# Antibody substitutions against a peptidyl-prolyl cis-trans isomerase

Target, peptidyl-prolyl cis-trans isomerase: MSTVKNGSSVKVHYRGTLNDGTEFDSSYERGETLDFQVGTGQMIPGFDSGVVGMTAGETKTITIEPEMGYGNVNPQAITEVAKTQFPDDFDFAIGATVHGQGPQGPIMAKILAENPDTIQLDFNHPLAGETLTFEVEMVEIS

Starting Fv, with VH and VL each numbered sequentially: VH: QVQLQQSGPDVVRPGVSVKISCKGSGYTFILYDMHWVKQSHAKSLEWIGVIDPLKGETKYNQKFKGKAAITVDKSSSTAYLELARLTSEDSAIYYCASEEWGTGNFYWGQGTSVTVSS VL: DIVLTQSPATLSVTPGDSVSLSCRASQTIDNVLHWYQQKSHESPRLLIKYASTLLSGIPSRFSGSGSGTDFTLSINSVETEDFGMYFCQQILIQPYTFGAGTKLELK

Predicted structure:
Amino acid sequence: MSTVKNGSSVKVHYRGTLNDGTEFDSSYERGETLDFQVGTGQMIPGFDSGVVGMTAGETKTITIEPEMGYGNVNPQAITEVAKTQFPDDFDFAIGATVHGQGPQGPIMAKILAENPDTIQLDFNHPLAGETLTFEVEMVEIS
Amino acid sequence: QVQLQQSGPDVVRPGVSVKISCKGSGYTFILYDMHWVKQSHAKSLEWIGVIDPLKGETKYNQKFKGKAAITVDKSSSTAYLELARLTSEDSAIYYCASEEWGTGNFYWGQGTSVTVSS
Amino acid sequence: DIVLTQSPATLSVTPGDSVSLSCRASQTIDNVLHWYQQKSHESPRLLIKYASTLLSGIPSRFSGSGSGTDFTLSINSVETEDFGMYFCQQILIQPYTFGAGTKLELK
Repeated sequence: MSTVKNGSSVKVHYRGTLNDGTEFDSSYERGETLDFQVGTGQMIPGFDSGVVGMTAGETKTITIEPEMGYGNVNPQAITEVAKTQFPDDFDFAIGATVHGQGPQGPIMAKILAENPDTIQLDFNHPLAGETLTFEVEMVEIS
Repeated sequence: QVQLQQSGPDVVRPGVSVKISCKGSGYTFILYDMHWVKQSHAKSLEWIGVIDPLKGETKYNQKFKGKAAITVDKSSSTAYLELARLTSEDSAIYYCASEEWGTGNFYWGQGTSVTVSS
Repeated sequence: DIVLTQSPATLSVTPGDSVSLSCRASQTIDNVLHWYQQKSHESPRLLIKYASTLLSGIPSRFSGSGSGTDFTLSINSVETEDFGMYFCQQILIQPYTFGAGTKLELK
């Protein structure tokens, strides 16, 4: 009976949910396992480390805090920008994507809030600050 | 490798509705905005609208409000475009296009032909 | 709506020629402009994003330049596989809009 270690090749089924219960991913819906080598950086750190010690046939709930997932919300990535910096017929709808060019390449943000003279742009990853919960079924360890 | 698989062609009578599907695979579906684009004869590409699958928020080109409805089923990684009260002007190829957050890359489905005939 | 005007409507060339395709926006869109290639019976393919960034897997003979209102797609030494339609798209202001396209065809 093997247990998962760094270097193990594994096949798993999983279901990922956010704090509000929203399912964001599922291997069951695709009808095939997620196959990866543990400890090689192929998965987000919390998922990768969370499967260590599992045995075949085991089901485990892995809770991943933001820092081991898609990162914490970075407050400095939330920026207030004057509406006058946008073209005349720009739509300031909350949740809309704003596209632009930064020094390091393309940038994307979501409109988080609209104020009288400004808008608040959020440049964080869409899942930043989210705690991720995975139900993982270990199918095979090689 | 983002893949978008659209439903097959439809031939329908005027006045009915059609619902086109677009199934995404090879990526985290809810992180990519899903756009729909109409291509009528030859060169006319028109943006219909977009859905944020994570939050369910939609935005439409005003031209298509009342004509198009964009929805998602997160559990099956599938987006839908429903077109109502079809006329011959709705005959076109309809594409889904997935926009990768952070990079701005767009990945296109193979297109779904809709033919409205009397 | 932002109007994108592409010119010329048709370019007839021989393989080996170098060409430039123009896209002019009715107002500034900074660099928020994409270029697509569409071959017969295929979906559009993103070639260049944000005016000048070549996507992975696109041949280096393609390049883009411009900002504001005037944009150019250049193809250095056209190959037979390059014939087809080329569209520009702006994604700065909804509704997002496309140009009417330039057809690149064999002379």

Every structure and every effect on binding described here is computed, not measured.

## Around target Pro126, His99 and Phe24

Problem: In step 1, what do VH L31W and VL I91R do to the starting design, the first reference?

Solution: They are predicted to weaken binding greatly. VH Leu31 in CDR-H1 lies against target Pro126 and Leu127, while VL Ile91 in CDR-L3 touches target His99 and hydrogen-bonds to it through the backbone. The variant has no reliable modelled pose, so added bulk or charge is only a possible cause.

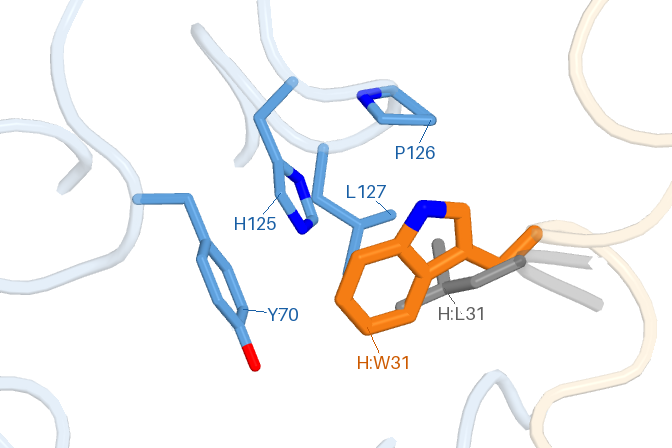
VH L31W near target Pro126 and Leu127, with the old side chain gray, the new one orange and target residues blue. Each close-up shows one of several predicted models, with close polar atoms joined by dashes; the text goes by what most predictions agree on, which may be fewer bonds.

Problem: How does step 2, VH I30V with VL N31L, fare?

Solution: This pair is predicted to strengthen binding and becomes the reference. The smaller VH Val30 still rests on target Phe24. In CDR-L1, VL Leu31 keeps the contact with target Gln101 but gives up asparagine's hydrogen bond. These contacts do not explain the gain.

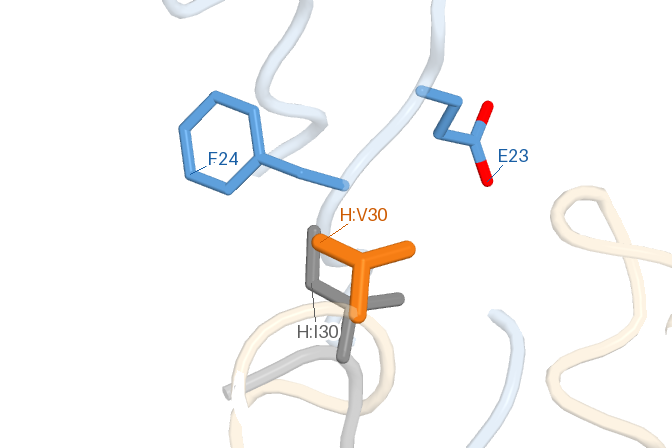
VH I30V beside target Glu23 and Phe24.

## Around target Thr97, His99 and Lys110

Problem: What follows from VH D33V and VH E57N in step 3?

Solution: Predicted binding weakens, and the reference stays. VH Asp33 hydrogen-bonds to target Thr97 and forms a salt bridge with target Lys110; valine can do neither. VH Asn57 in CDR-H2 meets target Gly95, which glutamate only grazes, while VL Val32 and Tyr50 lose contact with target His99. Removing the acid beside the lysine is a plausible cause.

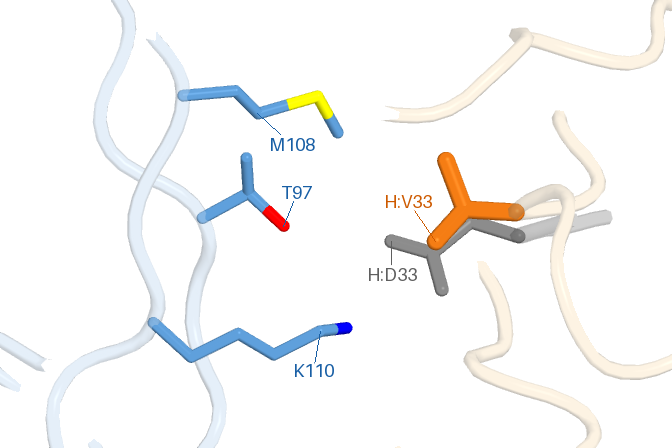
VH D33V near target Thr97, Met108 and Lys110.

Problem: What happens when step 4 combines VH D33R and VL Y50L?

Solution: Binding is predicted to weaken greatly, so neither is kept. VH Arg33 still hydrogen-bonds to target Thr97, but the salt bridge is gone and a positive charge replaces target Lys110's negative partner. In CDR-L2, VL Tyr50 covers target His99, Gly100 and Pro106, whereas leucine reaches only the proline. Both losses could contribute.

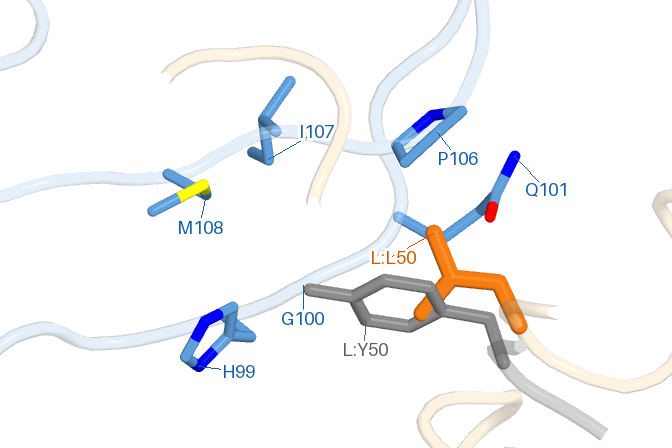
VL Y50L near target His99, Gly100 and Pro106.

Problem: Do VH G104A and VL L92M, in step 5, change anything?

Solution: Predicted binding is about the same, and the reference holds. VH position 104 in CDR-H3 only brushes target Met108 before and after. VL Met92 loses leucine's packing on target Pro87, and target His99 loses some contact. A salt bridge gained between VH Lys59 and target Asp91 may compensate.

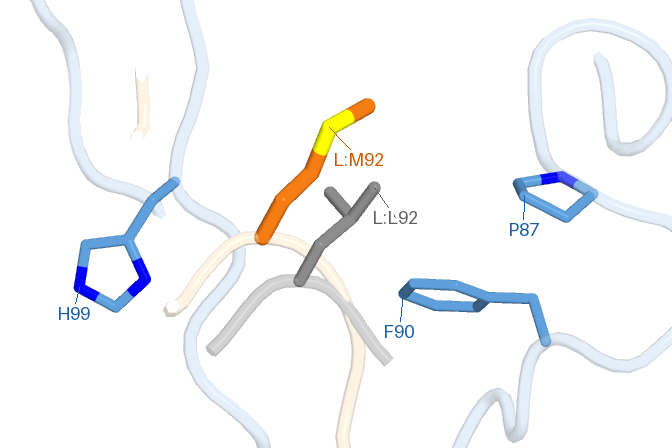
VL L92M near target Pro87, Phe90 and His99.

## The target's stretch from Gln85 to Ala96

Problem: Step 6 introduces VH E57F and VL Q27W. With what result?

Solution: They are predicted to strengthen binding, and both enter the reference. Where glutamate hardly reaches the target, VH Phe57 lies across Ala93, Ile94, Gly95 and Ala96. VL Trp27 in CDR-L1 trades glutamine's hydrogen bond to target Asp89 for packing on target Phe86 and Pro87. Both patches are largely nonpolar, so covering them probably helps. VH Thr28 and Lys59 also gain hydrogen bonds to the target's backbone.

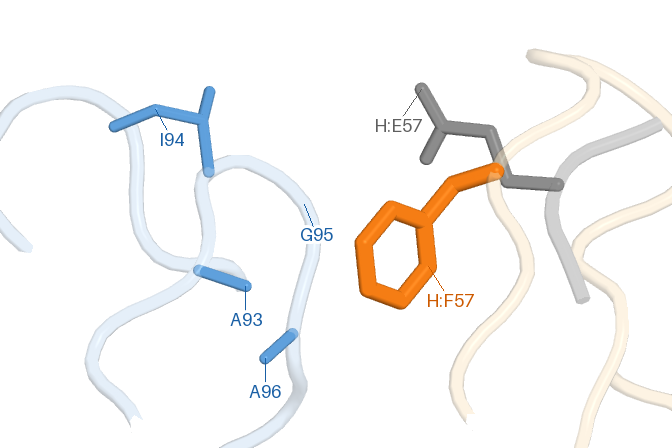
VH E57F beside target Ala93, Ile94, Gly95 and Ala96.

Problem: How do VH F57Y and VL I93V compare in step 7?

Solution: They leave predicted binding essentially unchanged and are not adopted. VH Tyr57 keeps target Ile94 and Gly95 but loses the flanking alanines. VL Val93 in CDR-L3 touches target Phe86, Pro87 and Phe90 just as isoleucine does, suggesting that this hydrophobic patch accepts either branched side chain.

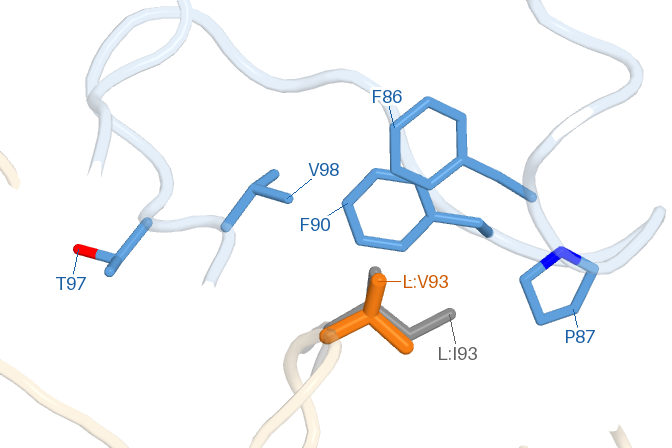
VL I93V near target Phe86, Pro87 and Phe90.

Problem: What is the effect of VH F57I with VH E99L in step 8?

Solution: No clear change in binding is predicted, so the reference stands. VH Ile57 merely skims target Ile94 and Gly95. VH Leu99 in CDR-H3 keeps glutamate's contact with target Met108 but cannot hydrogen-bond to target His99. New packing elsewhere, including VH Leu31 on target His125, may offset these losses.

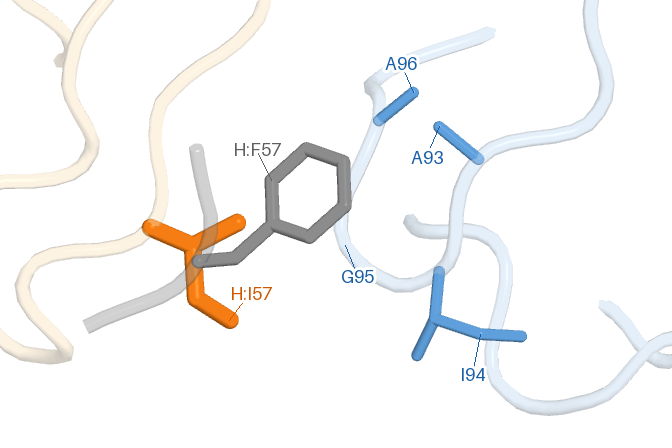
VH F57I beside the target's Ala93 to Ala96.

## Around target Asp25, Phe86 and His99

Problem: Where do VH T28S and VL L92Y take the design in step 9?

Solution: Predicted binding strengthens, making this the reference. VH Ser28 in CDR-H1 sheds threonine's packing but keeps its hydrogen bonds to target Asp25 and the backbone of target Phe24. VL Tyr92 retains the backbone hydrogen bond with target His99, adds one to the backbone of target Gln85, and packs against target Phe86. A ring tipped with a hydroxyl seems suited to this spot, although the step does not separate the two substitutions.

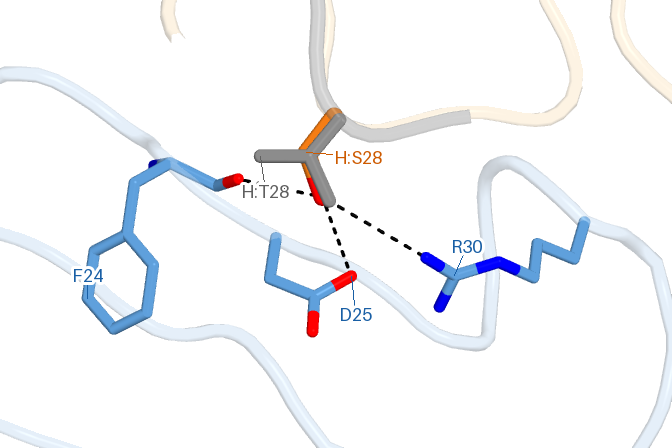
VH T28S near target Phe24 and Asp25.

Problem: What comes of VH E99L and VL Y50F in step 10?

Solution: Binding is predicted to stay level, and neither is carried forward. VH Leu99 again gives up the hydrogen bond to target His99, while VL Asp30 gains one to the backbone of target Gln101. VL Phe50 sits on target Pro106 as tyrosine does, so the hydroxyl appears dispensable.

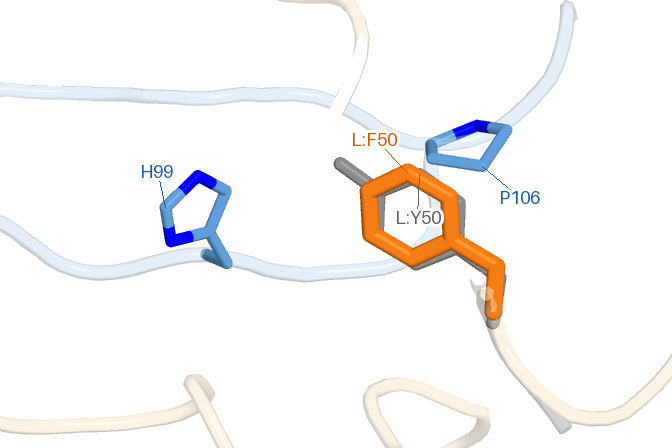
VL Y50F near target His99 and Pro106.

Problem: Does step 11, VH G102F with VL I91L, shift the balance?

Solution: Predicted binding is much the same, and the reference remains. VH Gly102 in CDR-H3 is at the fringe of target Met108, and the ring replacing it finds no lasting contact. VL Leu91 preserves isoleucine's packing on target His99, as suits a side chain of similar size and character.

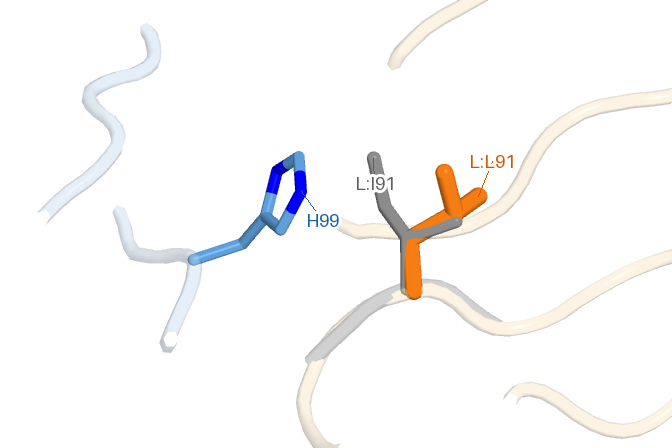
VL I91L beside target His99.

## The target surfaces facing CDR-H1 and CDR-H2

Problem: How does the design respond to VH L31T and VH F57E in step 12?

Solution: The pair is predicted to weaken binding and is set aside. VH Thr31 still touches target Leu127, but VH Glu57 gives up the packing along target Ala93 to Ala96, and VH Ser28 loses its bond to target Asp25. Since isoleucine at VH 57 also makes little contact yet is tolerated, the cost may come from charge there or from the more polar VH 31.

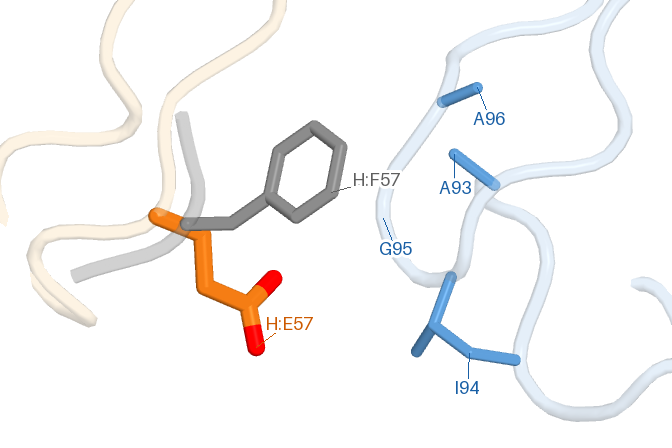
VH F57E beside the target's Ala93 to Ala96.

Problem: What do VH F57V and VH K59R bring in step 13?

Solution: Their predicted effect on binding is about neutral, leaving the reference in place. VH Val57 only grazes target Ile94. VH Arg59 in CDR-H2 keeps lysine's hydrogen bond to the backbone of target Asp91, adds a salt bridge with that residue and touches target Ala96, perhaps making up for the missing ring.

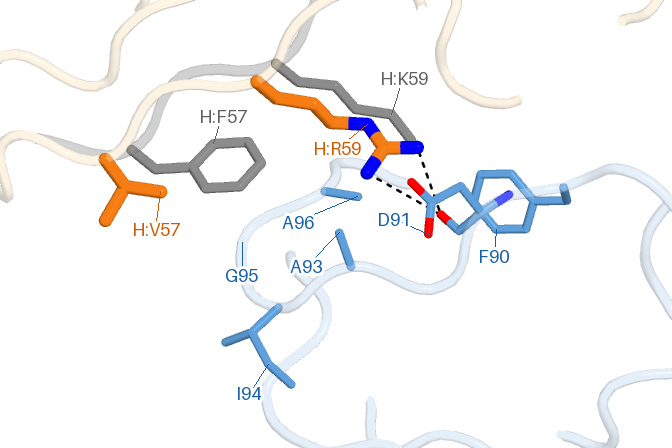
VH K59R and F57V near target Asp91, Ile94 and Ala96.

Problem: What happens with VH G26Y and VH S28L in step 14?

Solution: Weaker binding is predicted, and neither is kept. VH Tyr26 packs against target Arg30, which glycine scarcely reaches. VH Leu28 touches target Asp25 but lacks the hydroxyl that bonds to it and to the backbone of target Phe24. Losing those bonds may outweigh the new packing, though replacing a flexible glycine could also matter.

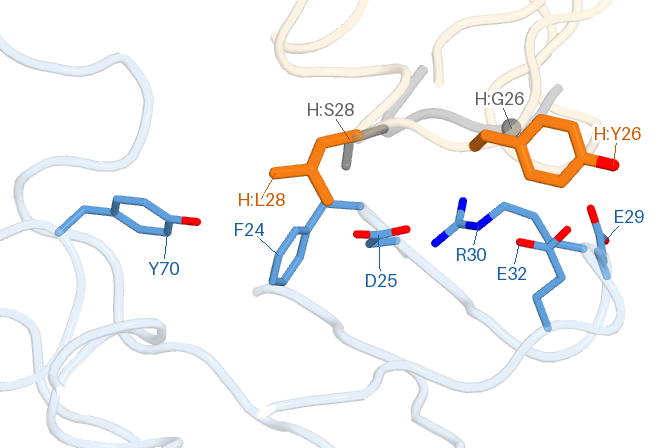
VH S28L and G26Y near target Phe24, Asp25 and Arg30.

## The whole interface

The best design is the reference from step 9, carrying VH T28S, I30V and E57F with VL Q27W, N31L and L92Y. It is predicted to bind far more strongly than the start, with a confidently modelled interface.

Its sequence: VH: QVQLQQSGPDVVRPGVSVKISCKGSGYSFVLYDMHWVKQSHAKSLEWIGVIDPLKGFTKYNQKFKGKAAITVDKSSSTAYLELARLTSEDSAIYYCASEEWGTGNFYWGQGTSVTVSS VL: DIVLTQSPATLSVTPGDSVSLSCRASWTIDLVLHWYQQKSHESPRLLIKYASTLLSGIPSRFSGSGSGTDFTLSINSVETEDFGMYFCQQIYIQPYTFGAGTKLELK

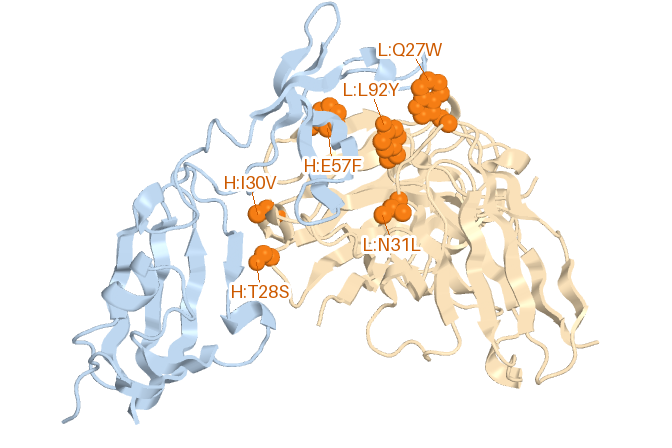
The final complex, with the target pale blue, the binder pale orange and side chains that differ from the start as orange spheres.

Because substitutions come in pairs, individual preferences are inferences. The predictions favor hydrophobic cover for the target's Phe86, Pro87 and Phe90 patch, supplied by aromatic VL Trp27 and Tyr92 and by isoleucine or valine at VL 93. Beside target Ala93 to Ala96, they favor phenylalanine at VH 57, though tyrosine, isoleucine and valine are tolerated in the pairs tried.

They also favor keeping an acid at VH 33, which joins VH Asp52 at target Lys110, and a small hydroxyl side chain at VH 28 for target Asp25 and the Phe24 backbone. Target His99 suits isoleucine or leucine at VL 91, target Pro106 a ring at VL 50, and target Asp91 lysine or arginine at VH 59. VH Trp101, never varied, covers target Met108 and Pro126.

The predictions argue against removing or reversing the charge at VH 33, restoring glutamate at VH 57 alongside threonine at VH 31, placing bulky residues at VH 26 and 28 together, and pairing tryptophan at VH 31 with arginine at VL 91.